# Nanobody variants against a Myxococcia phosphoheptose isomerase

The target is phosphoheptose isomerase from Myxococcia.

Target sequence: MTDFERFTAKYYDDLIDTIRRLDRRALRPVLDVLMTVAERGSTLWIAGNGGSAALADHTACEISKGTHANSEPPIHAVSLTANGPMMTALANDVAYDQVFSRQLEFYLDEGDALLFVSTSGNSPNVLEACRYARKCKAPTIAFVGYQGGELAHLADHVVHAEVDNCGIAEDVLQSVMHVLTQYIEAKRKGGLG

Starting nanobody, numbered sequentially along the chain: QVQLVESGGGLVQAGGSLRLSCAASGITGEVKSMGWYRQAPGKERELVAGILSSTGSIYYADSVKGRFTISRDNAKNTVYLQMNSLKPEDTAVYYCAAVLLESPNDYYWGQGTQVTVSS

Here is the predicted structure of the unmutated complex.
Amino acid sequence: MTDFERFTAKYYDDLIDTIRRLDRRALRPVLDVLMTVAERGSTLWIAGNGGSAALADHTACEISKGTHANSEPPIHAVSLTANGPMMTALANDVAYDQVFSRQLEFYLDEGDALLFVSTSGNSPNVLEACRYARKCKAPTIAFVGYQGGELAHLADHVVHAEVDNCGIAEDVLQSVMHVLTQYIEAKRKGGLG
Amino acid sequence: QVQLVESGGGLVQAGGSLRLSCAASGITGEVKSMGWYRQAPGKERELVAGILSSTGSIYYADSVKGRFTISRDNAKNTVYLQMNSLKPEDTAVYYCAAVLLESPNDYYWGQGTQVTVSS
Repeated sequence: MTDFERFTAKYYDDLIDTIRRLDRRALRPVLDVLMTVAERGSTLWIAGNGGSAALADHTACEISKGTHANSEPPIHAVSLTANGPMMTALANDVAYDQVFSRQLEFYLDEGDALLFVSTSGNSPNVLEACRYARKCKAPTIAFVGYQGGELAHLADHVVHAEVDNCGIAEDVLQSVMHVLTQYIEAKRKGGLG
Repeated sequence: QVQLVESGGGLVQAGGSLRLSCAASGITGEVKSMGWYRQAPGKERELVAGILSSTGSIYYADSVKGRFTISRDNAKNTVYLQMNSLKPEDTAVYYCAAVLLESPNDYYWGQGTQVTVSS
């Protein structure tokens, strides 16, 4: 077996193990927050850095479009990483640690909720935004990897892909959003039997 | 009702050690996390070390990594903080906290135990 084949086998073994160890009970509170947002006509704000910003943007798309059914209220999901000018202006004029929390000062309204994607759970801009949301009494959800970081202790609800690999953590956390959006779509369209 | 009782605080010279204990009782639901916080005079309360119940994963603040060790005895619902190589900057009231899965915004706090590190 070559080094590449051995590396690939271990990588996918670790991915499978991480999926198997995921606490599926953690998904129910996330689903409940999404449905409450839908019922209220409020907004889910989503944030993350790097690959987790890509997850945030994709998650906003999946929750809004992917759960759509003509007879059901839309689920408003908006990524705080999607407005490049806002990101650069806040980073340049205020501080990079405040690029998400300052946007929440502009946009967060009663009944809104937060989803933070941070594999380390220690990104300062995510932590600041979570502190702000908590002070405003908005429900907070954390999608984390590794050891969960400070974010896992700060957020109300935690989905923890416990693995020391950023790529595996992101893949597992992305799968959770697919599960939730596909379940909601199927439920709304009467496809769960 | 949930009750947390800290013990083990006191006065110690710099470089010394203390072991804090937190006995939890009255927990009727699943625990999300337990941990140790501290509050120095004029400062906000900060998370020092924490354990997630779901995975057993441990968090340490950067200021205490390598010096402090958190552990728990699930059979006794007791959480410990072993504090080694203490510095005057560690002087604070140390609080044990528990967070339940069903009410994650409602932190249960102990009364606090004073740790004073003299130079």

All structures and binding outcomes described here are computed predictions, with no experimental measurement behind them.

## CDR1 and CDR2 around the target's H153

The first variant combines M34L in CDR1 with I58L in CDR2, and is expected to improve binding over the starting design. M34 has no stable contact with the target, whereas L34 just reaches the target's H153. Binder position 58 grazes the target's Q147 with either side chain, and in CDR3, P104 gains a contact with the target's H157. These modest changes do not clearly explain the gain, and neither substitution can be credited alone. Both are kept in the new parent, the best design so far, from which the next variant is made.

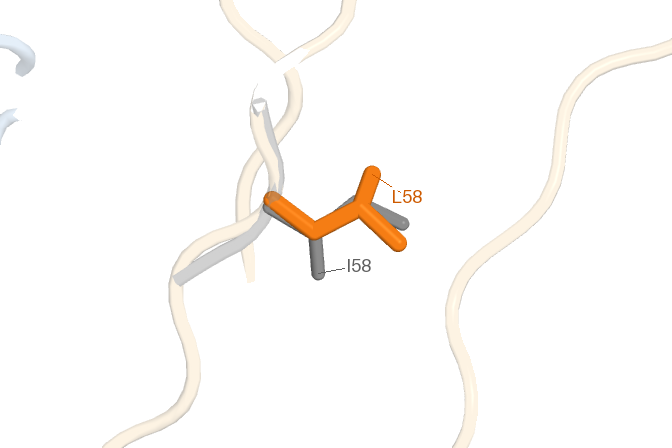
I58L, with the old side chain in gray and the new one in orange; target residues, blue in these close-ups, are too distant to be drawn here. Only one of the repeated predictions is pictured each time, with dashes for its possible hydrogen bonds; only those that persist from model to model count as bonds in the text.

L52I, in CDR2, gives a far worse binder by prediction. Isoleucine lies against the target's A152 and H153 just as leucine does, but the neighbouring binder residues suffer: T55 loses its hydrogen bond and packing with the target's H160, and S57 its hydrogen bond to the target's E162. Isoleucine branches closer to the backbone, and that difference in shape may be enough to shift the loop. L52 stays.

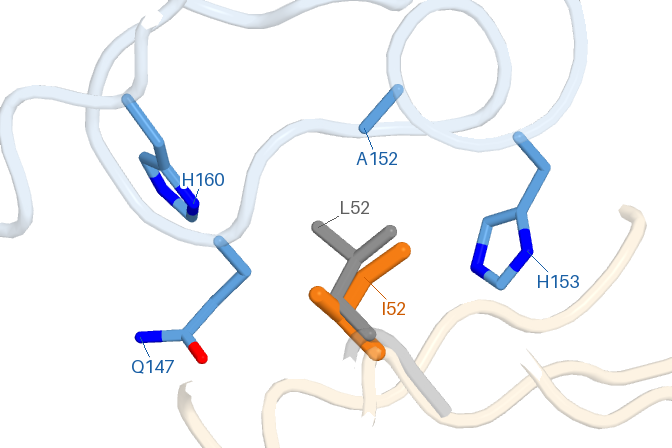
L52I with the target's Q147, A152, H153 and H160.

Against the parent, L52R is predicted to leave the nanobody a much poorer binder. The variant cannot be placed reliably on the target, so its contacts are unknown. A long, charged side chain is plausibly ill suited to the spot where leucine covers the target's A152 and H153, and the parent is retained.

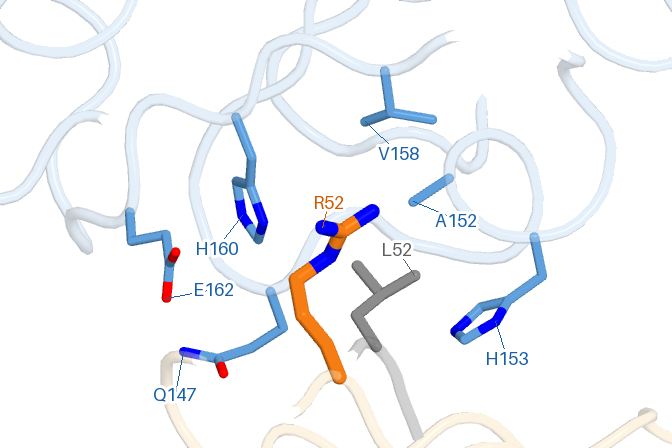
L52R with the target's Q147, A152, H153, V158, H160 and E162.

## CDR3 beside the target's D156

The N105R variant is predicted to bind more strongly than the parent. N105, in CDR3, only brushes the target's R134 and D156. Arginine lies along D156, forms a salt bridge with it and donates a hydrogen bond to the backbone of the target's K137. The binder's Y107 also regains the packing against the target's R134 that it has in the starting design. The likely reason for the gain is that arginine has both the reach and the charge to engage an acidic loop residue that asparagine leaves almost unused. N105R is carried forward.

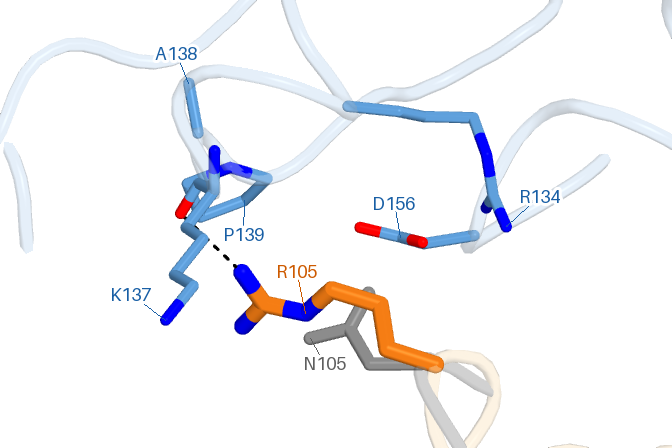
N105R with the target's R134, K137, A138, P139 and D156.

## The CDR2 turn near the target's H160 and E162

T55V is classed by the prediction as strongly affinity-reducing. T55 hydrogen-bonds to the target's H160 and rests against both H160 and E162, whereas valine keeps only the contact with E162. The binder's S57 also gives up its hydrogen bonds to the side chains of the target's Q147 and E162, bonding to the Q147 backbone instead. Valine is nearly the same shape as threonine, with a methyl in place of the hydroxyl, so the hydroxyl appears to be what secures this turn. The parent keeps T55.

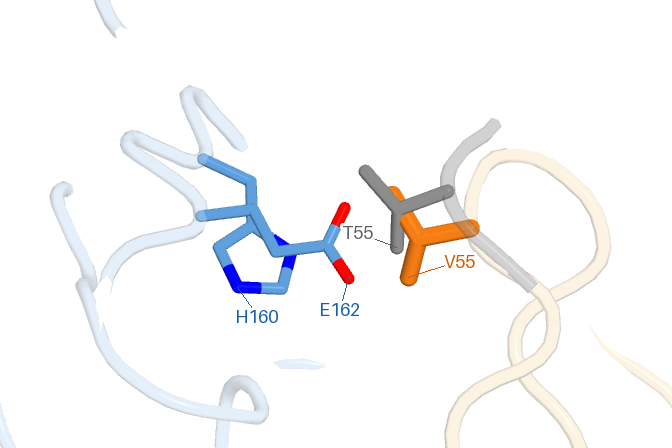
T55V with the target's H160 and E162.

S57A is expected to leave binding about as it is. Alanine still touches the target's Q147 but cannot make the hydrogen bonds of serine to Q147 and E162. Those bonds evidently add little, perhaps because water serves these polar groups equally well. This also suggests that the cost of T55V arises at H160 more than from the disturbance of S57. With no gain, the substitution is not adopted.

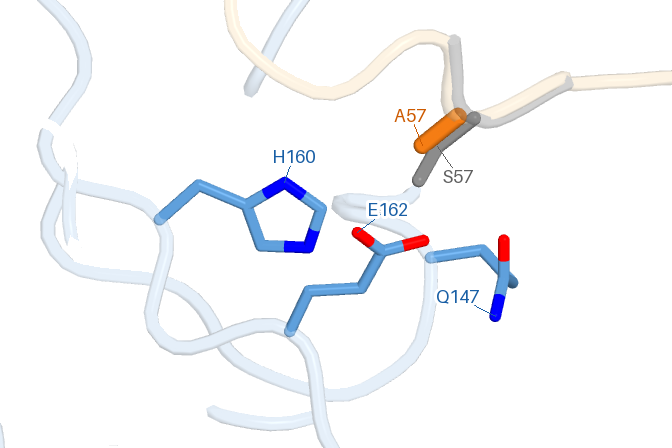
S57A with the target's Q147, H160 and E162.

S53G, also in CDR2, yields a better predicted binder. Neither serine nor glycine holds a contact with the target, and the differences all lie elsewhere. In CDR1, K32 adds a hydrogen bond to the backbone of the target's H153, and S33 forms one to the same histidine. In CDR3, R105 gains packing against the target's P139, while P104 loses its contact with the target's H157. The effect seems to be indirect: the smaller, more flexible glycine may let the neighbouring CDR1 settle closer to the target. S53G joins the parent.

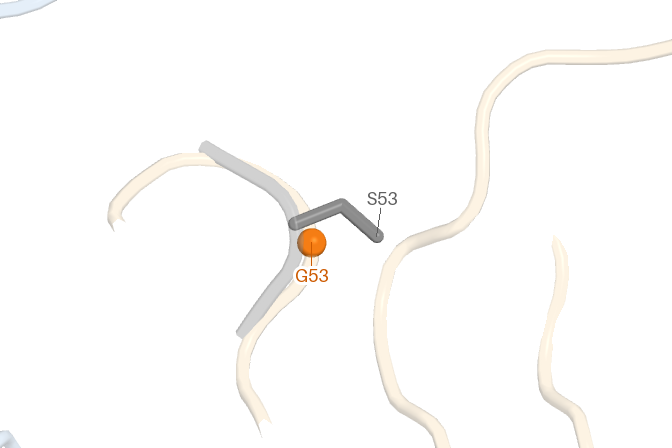
S53G, with no target residue near enough to be drawn.

## The surfaces flanking the target's H153

Relative to this parent, K32R in CDR1 together with G50L in CDR2 is predicted to make a far poorer binder. In the parent, K32 hydrogen-bonds to the backbone of the target's A152, H153 and A155 and lies against D156, while G50 makes only glancing contact with H153. The variant has no dependable bound arrangement. Either a larger charged group at position 32 or new bulk at position 50 could be responsible, and both substitutions are discarded.

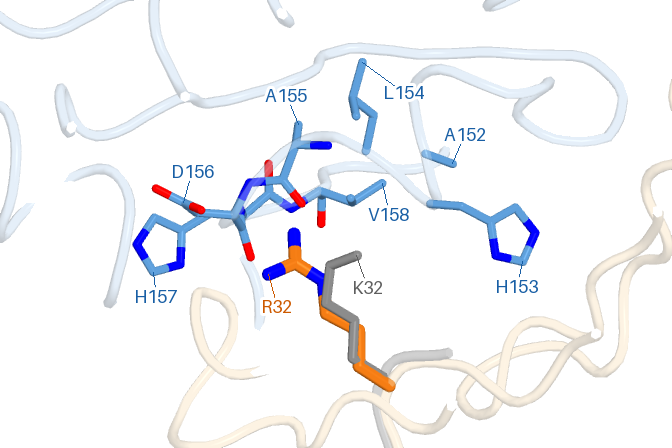
K32R, with the variant laid onto the earlier design's pose, beside the target's residues A152 to V158.

The G50R variant is expected to show much weaker binding than the parent. Here too the position of the nanobody on the target is uncertain, and this time position 50 is the only change. Glycine's faint contact with the target's H153 may reflect a tight space that has no room for a large side chain. G50 is kept.

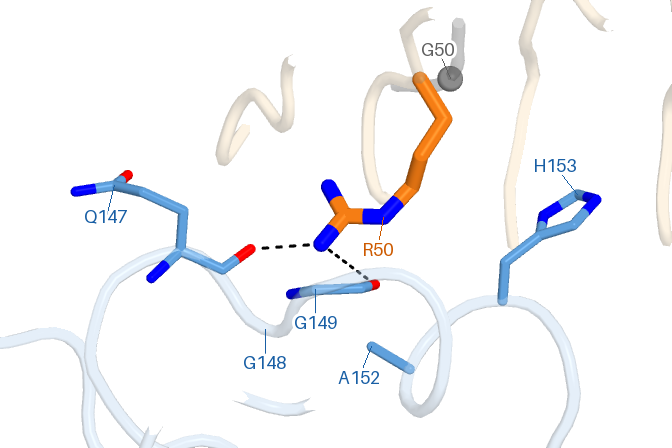
G50R with the target's Q147, G148, G149, A152 and H153.

The prediction classes Y59W, in CDR2, as affinity-reducing. Y59 spreads across the target's G149, E150 and H153. Tryptophan retains the first two and adds a hydrogen bond to the target's N122, but it leaves H153, and the binder's T55 loses its hydrogen bond to the target's H160. The new bond apparently does not make up for these losses, and Y59 remains.

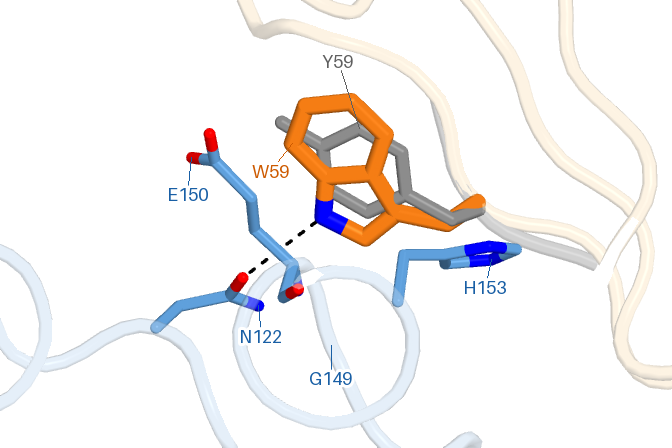
Y59W with the target's N122, G149, E150 and H153.

G50Q is expected to weaken binding greatly. Where glycine sits lightly against the target's H153, glutamine leaves the complex without a trustworthy model. Since a neutral polar residue fares like arginine, and like the variant containing leucine, size is a more probable cause than charge. The parent is unchanged.

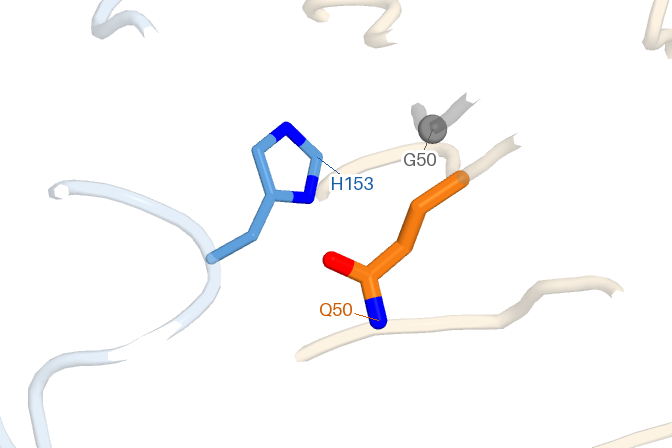
G50Q with the target's H153.

## CDR3 and CDR1 around the target's D156

V99A with R105P, both in CDR3, makes a far worse binder in the prediction. Binder position 99 has no lasting target contact with either side chain. Proline at 105 still touches the target's D156, but lacks arginine's salt bridge to it, the hydrogen bond to the K137 backbone and the packing against P139. The binder's K32 and P104 also lose contact with D156. Removing the arginine is the likelier cause, given the earlier gain from N105R, although V99A may contribute by altering the support of the loop. Neither is kept.

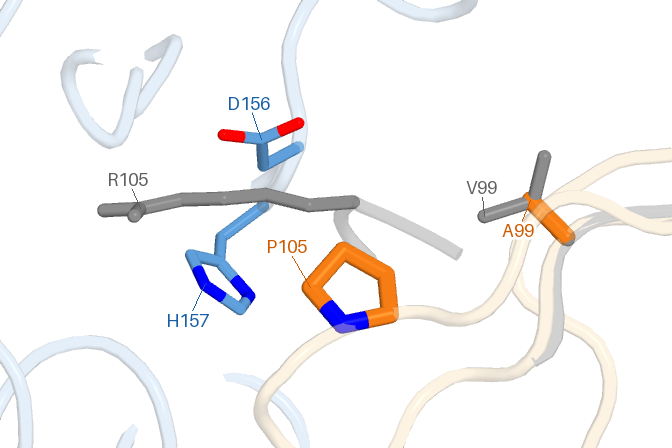
R105P and V99A, with the old binder laid onto the new pose, beside the target's D156 and H157.

Against the parent, K32R in CDR1 paired with S57R in CDR2 is predicted to leave a much poorer binder. R32 preserves the backbone hydrogen bonds to the target's A152, H153 and A155, but not the packing against D156. R57 still hydrogen-bonds to and touches the target's Q147 and forms a salt bridge with E162, yet it also brings its positive charge near the target's R21. The binder's Y59 gains a hydrogen bond to the target's E150, while T55 loses both its bond and its packing with H160. Repulsion and the displaced T55 may outweigh the new salt bridge, though the two substitutions cannot be separated. The pair is dropped.

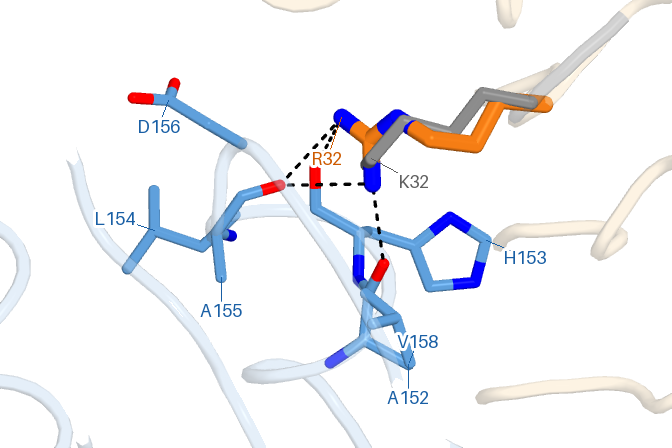
K32R with the target's A152, H153, L154, A155, D156 and V158.

## CDR2 between the target's Q147 and H160

The L52W variant is predicted to bind far more weakly than the parent. Tryptophan keeps leucine's contacts with the target's A152 and H153, extends to V158 and hydrogen-bonds to H160, and the binder's Y59 gains a bond to the target's E150. However, the binder's T55 is parted from H160, and S33 loses its bond to H153. The large ring seems to make its own contacts at the expense of its neighbours, and L52 is retained.

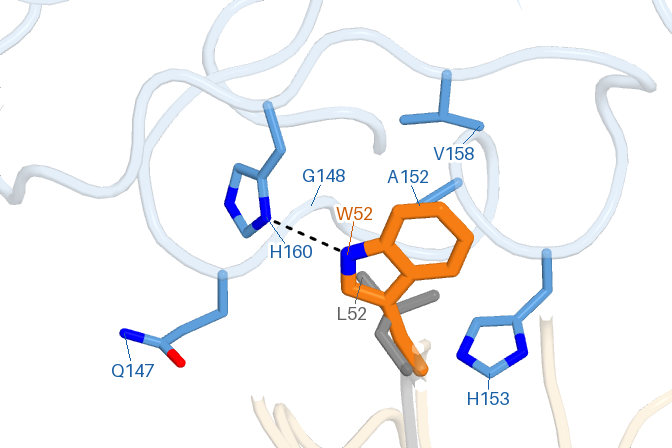
L52W with the target's Q147, G148, A152, H153, V158 and H160.

S57T is predicted to be roughly affinity-neutral. In place of serine's hydrogen bonds to the side chains of the target's Q147 and E162, threonine bonds to the Q147 backbone and rests against both residues. As with alanine, the position appears to accept a small side chain whatever its exact bonding. The parent keeps serine.

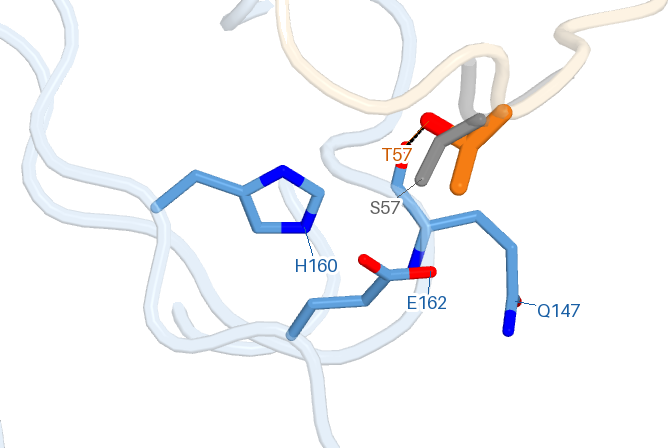
S57T with the target's Q147, H160 and E162.

L52Y is expected to weaken binding, though less severely than the other replacements of this leucine. Tyrosine touches the target's A152 and V158 but no longer H153, and the binder's Y59 loses its contact with that histidine as well. Taken with isoleucine, arginine and tryptophan, this suggests that the site favors the particular shape of leucine, and that hydrophobicity or bulk alone is not enough. L52 stays.

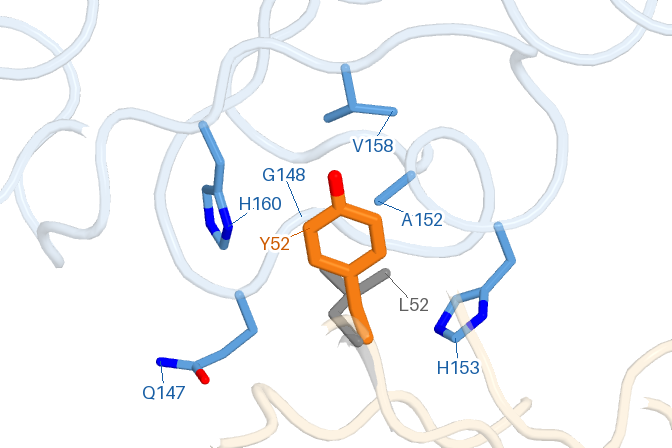
L52Y with the target's Q147, G148, A152, H153, V158 and H160.

S57K with Y59N, both in CDR2, gives a worse predicted binder. Lysine touches the target's Q147 without serine's hydrogen bonds, and its charge comes close to the target's R21. Asparagine trades tyrosine's aromatic cover of the target's G149, E150 and H153 for hydrogen bonds to H153 and the backbone of Q147 and G149, lying against those same residues. The binder's framework residue L47 gains contact with the target's E150, but T55 again loses its bond to H160. That loss, the like charges and the missing ring could each contribute, and neither substitution is adopted.

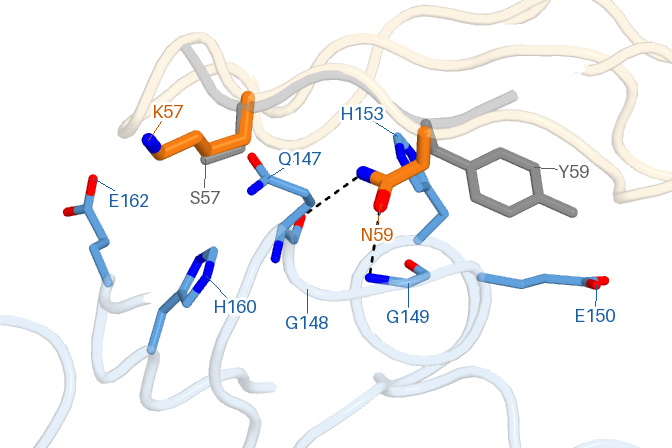
Y59N and S57K with the target's Q147, G148, G149, E150, H153, H160 and E162.

## The interface as a whole

The best design is the parent established by S53G, which carries M34L, S53G, I58L and N105R. It is predicted to bind far better than the starting nanobody, and its interface is modelled with confidence.

Final sequence: QVQLVESGGGLVQAGGSLRLSCAASGITGEVKSLGWYRQAPGKERELVAGILGSTGSLYYADSVKGRFTISRDNAKNTVYLQMNSLKPEDTAVYYCAAVLLESPRDYYWGQGTQVTVSS

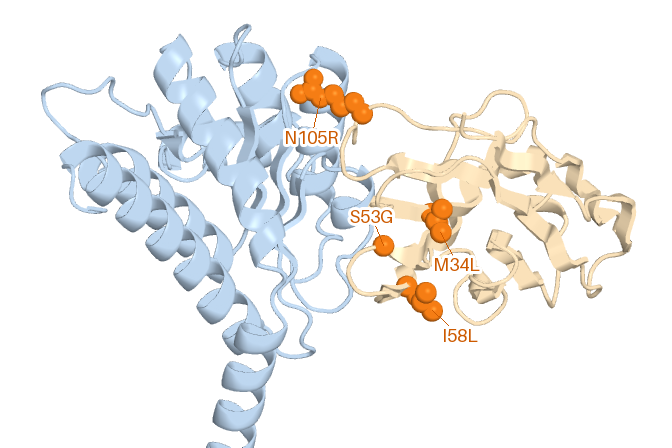
The whole final complex, with the target in pale blue, the binder in pale orange and the side chains that differ from the start as orange spheres.

The predictions favor a binder that closely surrounds the target's H153 and the adjacent A152. The binder's L47, L52 and Y59 provide the packing, while K32, S33 and Y107 supply hydrogen bonds, mostly to the target backbone. Leucine is preferred at position 52 and tyrosine at 59. Glycine is favored at 50, probably for lack of room, and at 53, where it acts without touching the target.

On one side of this centre, the target's H160 calls for a small hydroxyl-bearing residue, threonine, at binder position 55; every variant that loses their hydrogen bond is predicted to bind worse. On the other, the target's D156 and the K137 backbone favor a long, positive side chain, arginine, at 105. The salt bridge from the binder's E30 to the target's R25 is present in both the starting and final designs, but its contribution is untested. Binder position 57 tolerates serine, alanine or threonine.

The predictions argue against large side chains at binder position 50, against β-branched, aromatic or charged replacements at 52, and against removing the hydroxyl at 55. Positive charge at 57 near the target's R21, arginine at 32 and proline at 105 are also suspect, although each appears only alongside another substitution. Above all, they disfavor new contacts that come at the cost of the existing hold on the target's H153 and H160.